# A helical minibinder against a bacterial PIN-family toxin

This site asks a binder to cover exposed leucines and aromatic rings while also accommodating the lysines, glutamates and open backbone groups around them. Burying the nonpolar surface is favorable, but any polar group buried with it needs a partner to replace water. The target is a putative PIN-family toxin component of a bacterial toxin-antitoxin system, and the binder is a 68-residue miniprotein.

Target sequence: MGSVKVRSVVIDTNVLVSALLFGGVPGKLIPLWKGRMIRPKASKEIIDEYLRVLAYPKLQLSEEEINFLLYYEILPYFEIVRIKEGPTLVVKDPSDDKFIRCAQAAGARIIISGDQHLLKLSPYLKIQILSPSDFLAQQERA

Starting binder sequence: SREEEIRQALIRLNLAQRRIIHPLDVEERAYRALGGEAGERGIAAVDEARRAVEEFFDALKRQVRALA

The two are predicted to dock like this:
């Protein structure tokens, strides 16, 4: 808070879903955002994608279970930012543009992703893109 | 399939864990708002309970994964 900077992060969809449903290394992010040791940022487009992926039939989640995750695990801790129009045309996969745009709009310098296409873009301007394990290792040194 | 059944069991265990942890998160927020020595003791008790729940579910998840 005061002199200690809590880092703002954008969390890609697969990392979020893995954290909530499978745990493991991505699951270690949940205590960090609930303890306010990181500040997750999301746009409406990102929240919509979280919900769409959580609704995949193979996951077999009920509407009530998805609402529980959204309203008790995500929204109380995530800051929803408005997307300002701007060029991210250098990103070759348009579906990944939303994470870059959100990080830029939120002033977040970190995207947490396991997606190799995103990871290979790091650094994207002033944004570092890290796997969950690499981010967690950095966080523990801080 | 067996792999799919294991995946679903893990999803079910993680959802159950989140539901059990949620009221502990609510109590922690209340203790943080209370502050002082009593607030600090309350947070420590919540942390102990959270750790116990996490250890219990970690053991169950290991058992489920061992069925693979």
């Amino acid at each position: 808070m005061g002199s200690v900077k809590v880092r703002s992060v954008v969390i890609d969809t697969n990392v979020l879903v893995s954290a909530l449903l499978f745990g493991g290394v991505p699951g270690k992010l949940i205590p960090l955002w609930k303890g306010r040791m990181i500040r997750p940022k999301a746009s409406k487009e990102i929240i919509d994608e979280y919900l769409r992926v959580l609704a995949y039939p193979k996951l077999q989640l009920s509407e009530e279970e998805i609402n529980f995750l959204l309203y008790y695990e995500i929204l109380p801790y995530f800051e929803i930012v408005r997307i300002k129009e701007g060029p991210t045309l250098v990103v070759k996969d348009p579906s990944d543009d939303k994470f870059i745009r959100c990080a830029q709009a939120a002033g977040a310098r970190i995207i947490i992703s396991g997606d190799q296409h995103l990871l290979k873009l790091s650094p994207y301007l002033k944004i570092q893109i890290l796997s969950p394990s690499d981010f967690l290792a950095q966080q523990e040194r801080a | 399939s067996r792999e799919e059944e294991i995946r679903q069991a893990l999803i079910r265990l993680n959802l159950a864990q989140r539901r059990i942890i949620h009221p502990l998160d609510v109590e922690e927020r209340a203790y943080r708002a209370l502050g002082g020595e009593a607030g600090e003791r309350g947070i420590a008790a919540v942390d102990e309970a959270r750790r116990a729940v996490e250890e219990f579910f970690d053991a169950l998840k290991r058992q489920v994964r061992a069925l693979a």

Every structure and outcome here is computed, and none comes from a binding measurement.

The starting design lays its first helix across the site. Binder R7, I11 and N14 gather around target L21 and F22, while binder L15, R19 and H22 follow the target helix bearing F68, L69 and Y72. Binder R12, R19 and D25 form salt bridges with target E65, E64 and K34, respectively. Each variant is made from the current lead, the best design so far, and compared with it.

## The middle of the first helix

Carrying R19L, the binder is predicted to bind about as well as the starting design. Binder R19 pairs with target E64 and rests against F68. Leucine keeps the ring contact but gives up the salt bridge, and binder D25 stops packing against target K34. The E64 pairing appears dispensable, and the starting design remains the current lead.

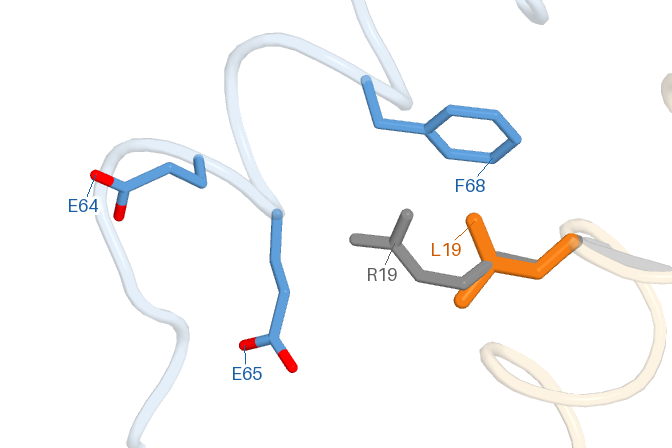
R19L beside target E64, E65 and F68, with the old side chain in gray, the new one in orange and target residues in blue. Throughout, dashed lines are the polar contacts of just the one model drawn; some don't hold up in repeat predictions, and the text doesn't count them.

With N14G in place, the binder is predicted to bind the target better. Binder N14 hydrogen-bonds to the backbone of target L21 and packs against L21 and F22, whereas glycine only grazes L20 and L21. In exchange, binder L10 reaches target F22, and binder L15 reaches target L21 and L61. Removing the side chain plausibly lets these nonpolar neighbors settle closer, outweighing glycine's usual cost in a helix. This variant becomes the current lead.

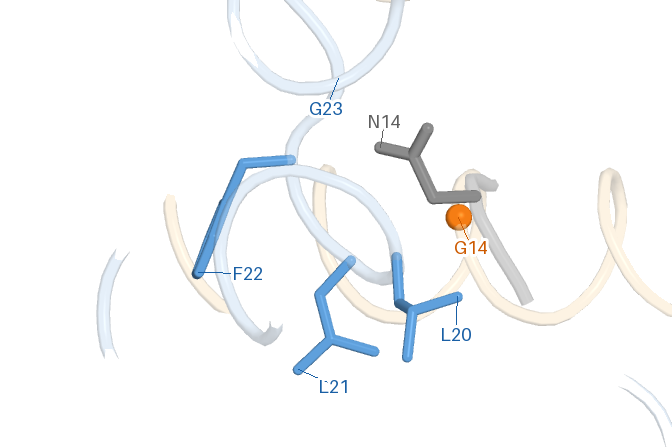
N14G beside target L20, L21, F22 and G23.

Given L15F, E28I and R32S, the variant is expected to fall short of the current lead. Binder L15 sits among target L21, L61, E65 and L69; phenylalanine keeps the latter two and adds F68, but leaves L21 and L61. The binder's new I28 and S32 make no stable contact, where their predecessors lie near target K34 and R36, respectively. A poorer fit at position 15 is a reasonable explanation, though no substitution is isolated.

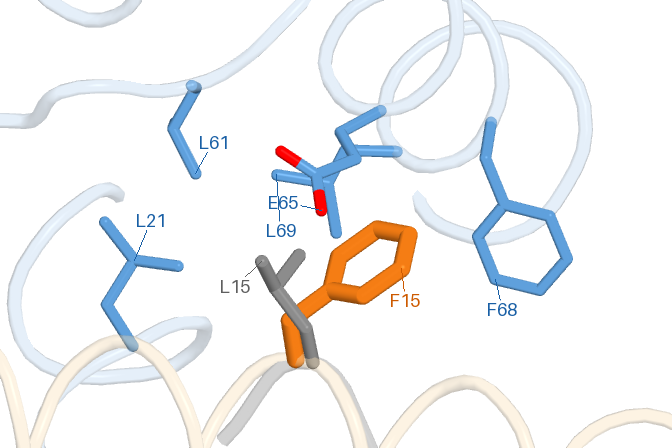
L15F among target L21, L61, E65, F68 and L69.

Carrying I11R, the design is predicted to be a far weaker binder. Binder I11 fits against target L21, F22 and L59. Arginine retains only L59, adding a hydrogen bond to its backbone. Binder Q8 gains a bond to target Q60, but binder Q8 and R12 lose their bonds to the backbone of target K58 and Q60. A long, charged side chain seems to sacrifice nonpolar packing and disturb its polar neighbors.

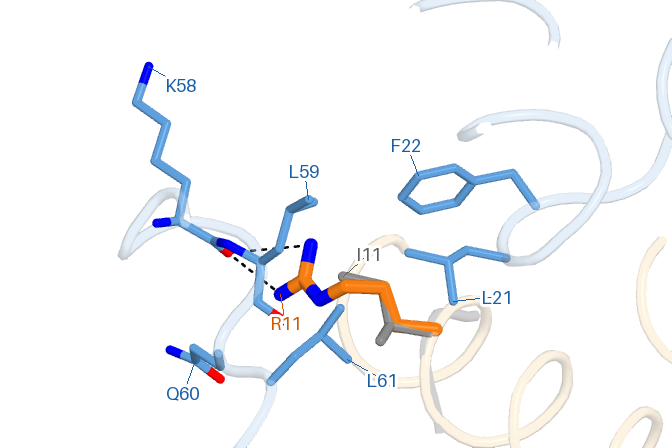
I11R beside target L21, F22 and K58 through L61.

With R18Y in place, modelled binding is far worse. In the current lead, binder R18 lies along target L69 and E73 and forms a salt bridge with E73, despite the nearby positive charge of K34. The variant cannot be placed reliably on the target, so the tyrosine's contacts are unknown. A rigid, neutral ring probably cannot replace arginine's combination of flexible stem and charged tip.

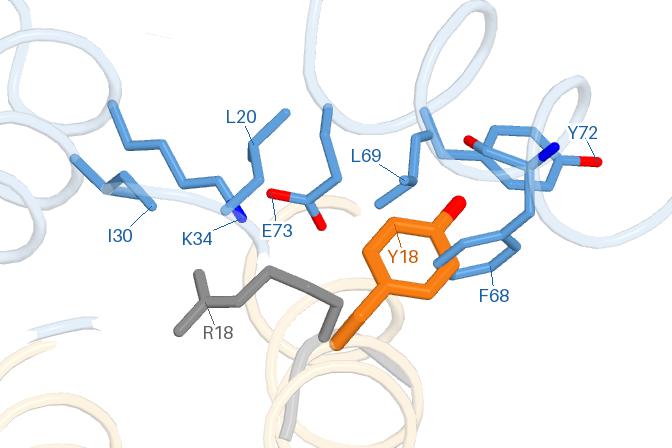
R18Y, with the variant laid onto the earlier design's pose, near target K34, L69 and E73.

Given R19Y, the variant is expected to roughly equal the current lead, and it is not carried forward. Like leucine, tyrosine keeps the contact with target F68 and loses the salt bridge to E64. This suggests that position 19 can lean on the ring with quite different side chains.

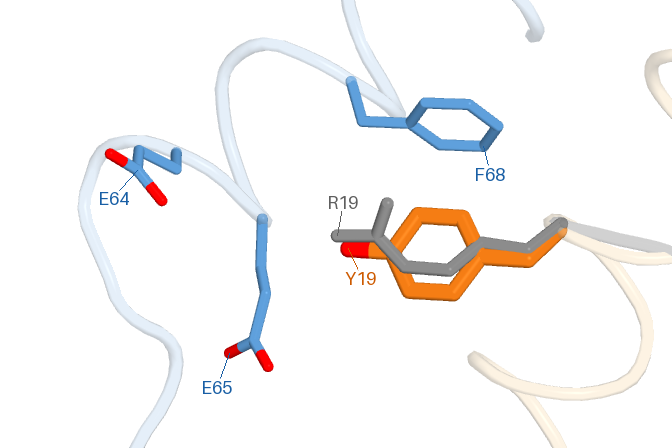
R19Y beside target E64, E65 and F68.

Carrying R19P, the binder is predicted to be far weaker than the current lead. It adopts a different pose, in which binder P19 leaves target E64 and F68 and merely brushes L20 through G23. Proline lacks the amide hydrogen that a helix needs. Since other substitutions shed the salt bridge harmlessly, backbone distortion is the likelier cause.

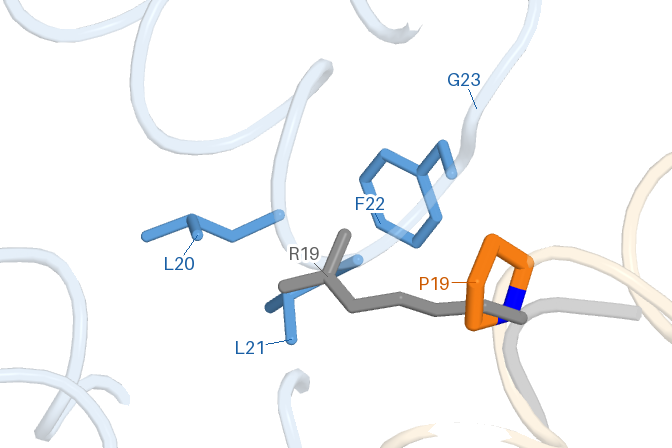
R19P, with the old binder laid onto the new pose, near target L20, L21, F22 and G23.

With I11L, R12M and R18Y in place, computed binding is far worse. No dependable pose emerges. The substitutions alter the side chain facing target L21, F22 and L59, remove the arginine that links to target Q60 and E65, and remove the one paired with target E73. R18Y alone causes a similar setback and could suffice here.

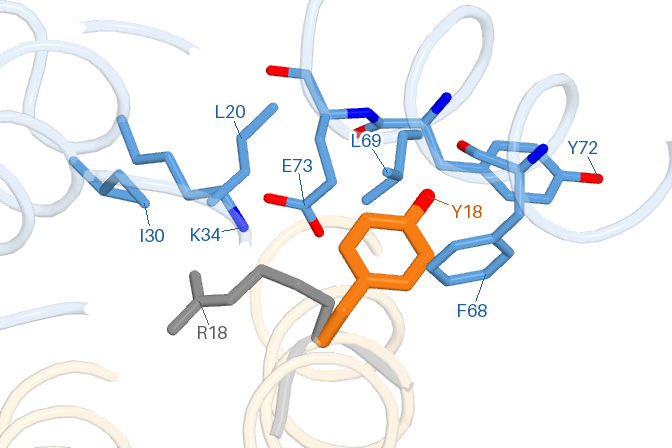
R18Y from the triple variant, laid onto the earlier design's pose, near target K34, L69 and E73.

Given I11F, the variant is expected to fall far short of the current lead. The pose changes, and the new ring meets target E64 and F68 instead of L21, F22 and L59. Being nonpolar is apparently not enough at binder position 11, where the original space may be too tight for a ring.

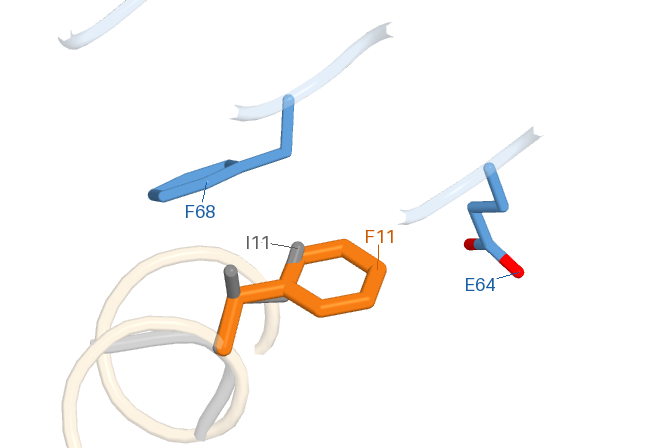
I11F, with the old binder laid onto the new pose, beside target E64 and F68.

Carrying R18M, H22V and K61V, the design is predicted to bind far more weakly. Its placement is uncertain. In the current lead, binder R18 pairs with target E73, binder H22 rests on target F68 and Y72, and binder K61 touches target F22. Losing the charge at position 18 would fit the R18Y result, but either valine could also contribute.

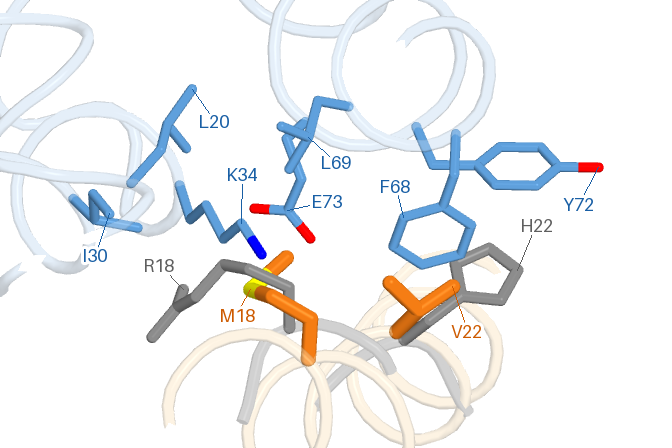
R18M and H22V, with the variant laid onto the earlier design's pose, near target F68, L69, Y72 and E73.

## Around target K58 to L61, and along the helix to K34

With Q8N in place, the binder is predicted to bind about the same, and the current lead stands. Binder Q8 hydrogen-bonds to the backbone of target K58 and packs against Q60. The shorter asparagine hardly reaches either, while binder R32 gains contact with target R36. The K58 bond appears nonessential.

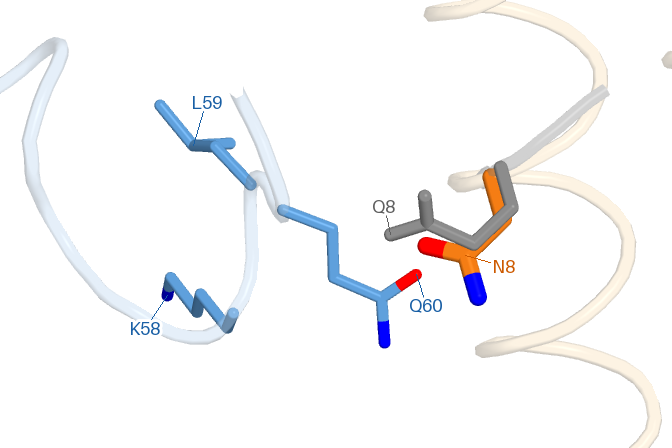
Q8N beside target K58, L59 and Q60.

Given I11L alone, the variant is expected to bind less well than the current lead. Leucine keeps the contacts with target L21, F22 and L59 and adds L61, so the contacts do not explain the decline. Together with the arginine and phenylalanine results, it suggests a preference for isoleucine's particular shape, which branches next to the backbone.

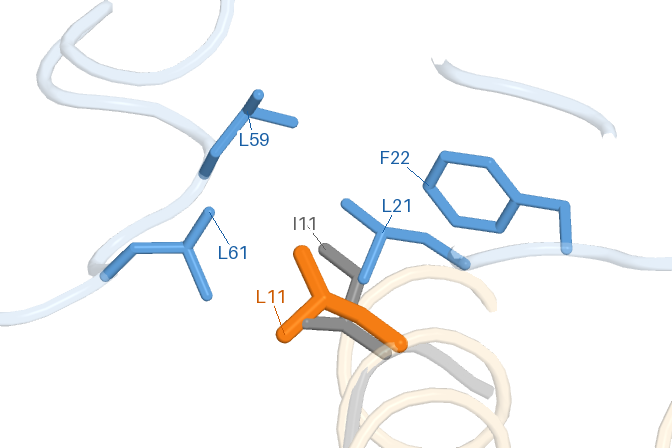
I11L among target L21, F22, L59 and L61.

Carrying L15I, D25L and R65K, the binder is predicted to be far weaker. It finds no reliable pose. L15I shifts a branch within the cluster of target L21, L61 and L69, D25L removes the salt bridge to target K34, and R65K replaces the group that hydrogen-bonds to the backbone of target F22. Any of these could matter.

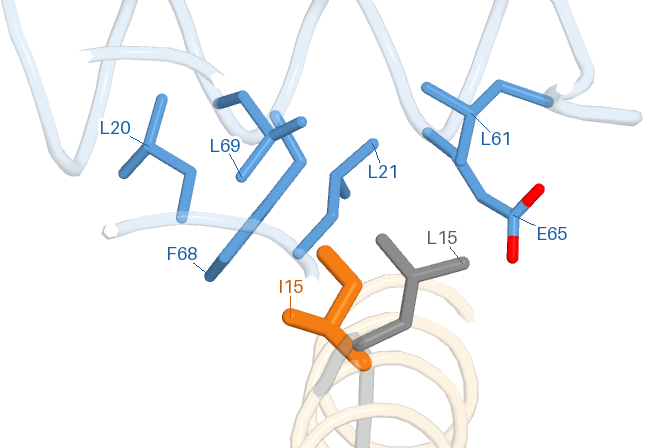
L15I near target L21, L61, E65 and L69.

With Q8Y, H22F and R32M in place, modelled binding is far worse. The pose is too uncertain to assign new contacts. Tyrosine adds bulk near target K58 and Q60, phenylalanine removes histidine's polar atoms beside target F68 and Y72, and methionine removes a positive charge near target R36. Any relief of repulsion is apparently outweighed, but the cause is unresolved.

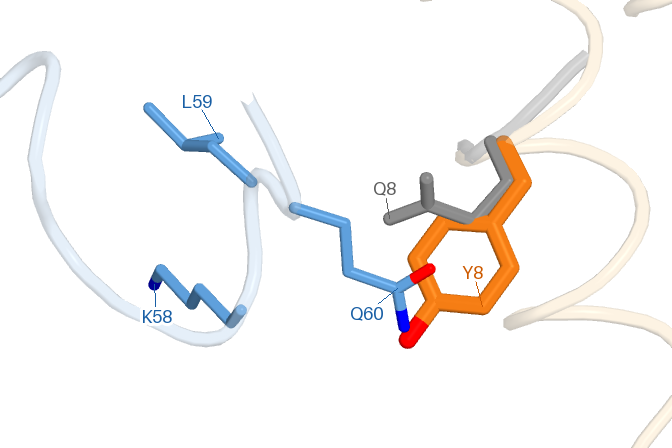
Q8Y, with the variant laid onto the earlier design's pose, beside target K58, L59 and Q60.

Given Q8D, R12D and D25N, the variant is expected to trail the current lead by a wide margin. No trustworthy pose results. Q8D shortens the side chain that reaches target K58, R12D replaces the partner of target E65 with a like charge, and D25N neutralizes the partner of target K34. Lost charge complementarity is a plausible shared explanation.

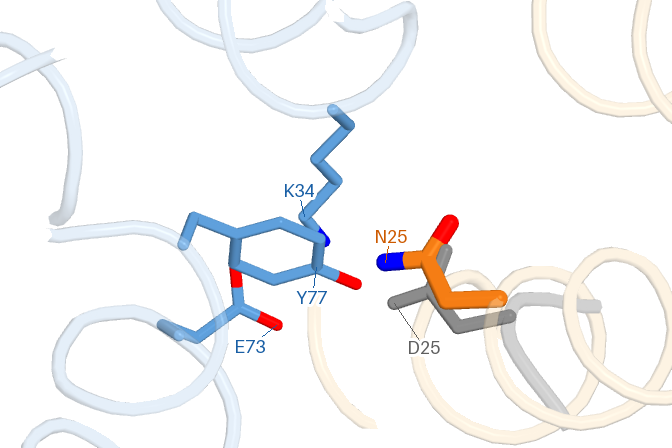
D25N, with the variant laid onto the earlier design's pose, near target K34, E73 and Y77.

Carrying Q8H, the binder is predicted to be about level with the current lead, which is retained. Histidine still packs against target Q60 and now hydrogen-bonds to it in place of the K58 backbone. As with asparagine, another modest polar side chain seems acceptable here.

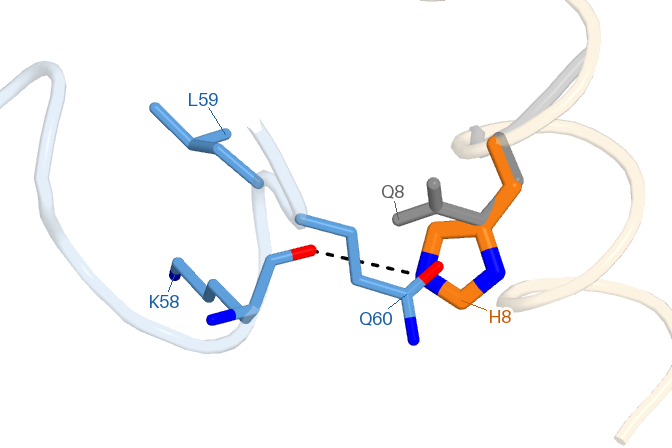
Q8H beside target K58, L59 and Q60.

## Both helices around target F22 and K34

With R7M, R19Y and K61R in place, the binder is predicted to bind better. Binder M7 keeps the contact with target F22, and binder Y19 the one with target F68. Binder R61 still touches target F22, but also hydrogen-bonds to its backbone and reaches G23. Binder R32 and R50 gain packing against target R36 and K34, respectively. R19Y alone is neutral, which points tentatively to the changes around target F22, though neither is isolated. All three substitutions enter the current lead.

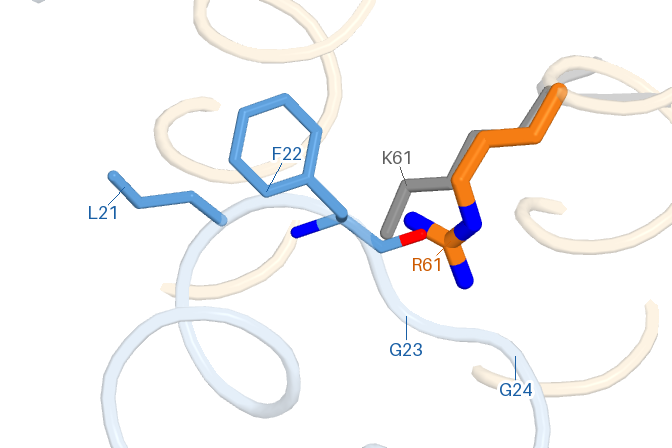
K61R beside target L21, F22, G23 and G24.

Given R50K, the variant is expected to surpass the current lead, and it is carried forward. Binder R50 lies against target K34, whereas lysine makes no lasting target contact. Binder D25 and R61 also lose hydrogen bonds to target Y77 and the F22 backbone, and binder R32 stops packing against target R36. These losses do not account for the predicted gain.

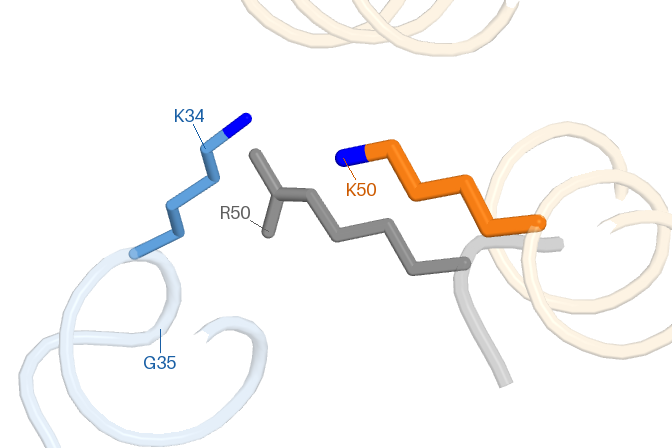
R50K near target K34 and G35.

Carrying G14Y, H22Y and E54Y, the binder is predicted to be far weaker than the current lead. Binder Y22 preserves contact with target F68 and Y72, while Y54 loses a glancing contact with target P31. Binder Y14 packs against target L21, F22 and G23 and bonds to the F22 backbone, and binder R18 gains bonds to the backbone of target A19 and L20. However, binder L10 and L15 lose exactly the contacts that arrived with N14G. Bulk at position 14 may prop the helix away again, though the other substitutions could share responsibility.

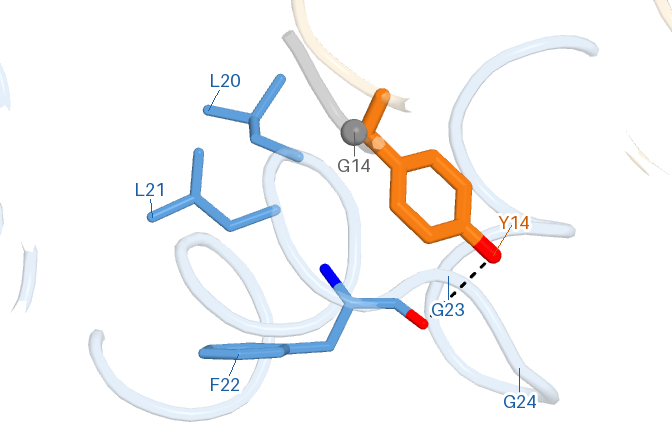
G14Y beside target L20 through G24.

## The whole interface

The best design overall carries R7M, N14G, R19Y, R50K and K61R, and is predicted to bind far better than the start, with a confidently modelled interface.

Final binder sequence: SREEEIMQALIRLGLAQRYIIHPLDVEERAYRALGGEAGERGIAAVDEAKRAVEEFFDALRRQVRALA

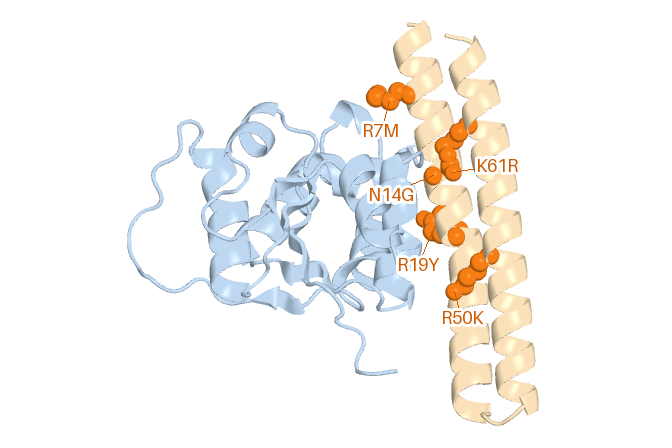
The final complex, with the target in pale blue, the binder in pale orange and side chains that differ from the start as orange spheres.

The predictions favor a closely fitted nonpolar center, with binder L10, I11 and L15 covering target L21, F22, L59, L61 and L69. Isoleucine is the best residue tried at position 11, and glycine at 14 appears to let its neighbors pack. Binder M7, R61 and R65 surround target F22 and G23. Lysine is favored over arginine at binder position 50, for reasons that remain unclear.

Around that center, the favored designs keep binder R12, R18 and D25 opposite target E65, E73 and K34, and binder H22 against target F68 and Y72. Of these binder residues, only R18 is tested alone. There is more freedom at position 8, which accepts asparagine or histidine, and at 19, which accepts leucine or tyrosine.

The predictions argue against charge or a ring at binder position 11, tyrosine at 18 and proline at 19. Less directly, the combined variants discourage bulk at 14, reshaping L15 and removing the charges at 12, 18 and 25.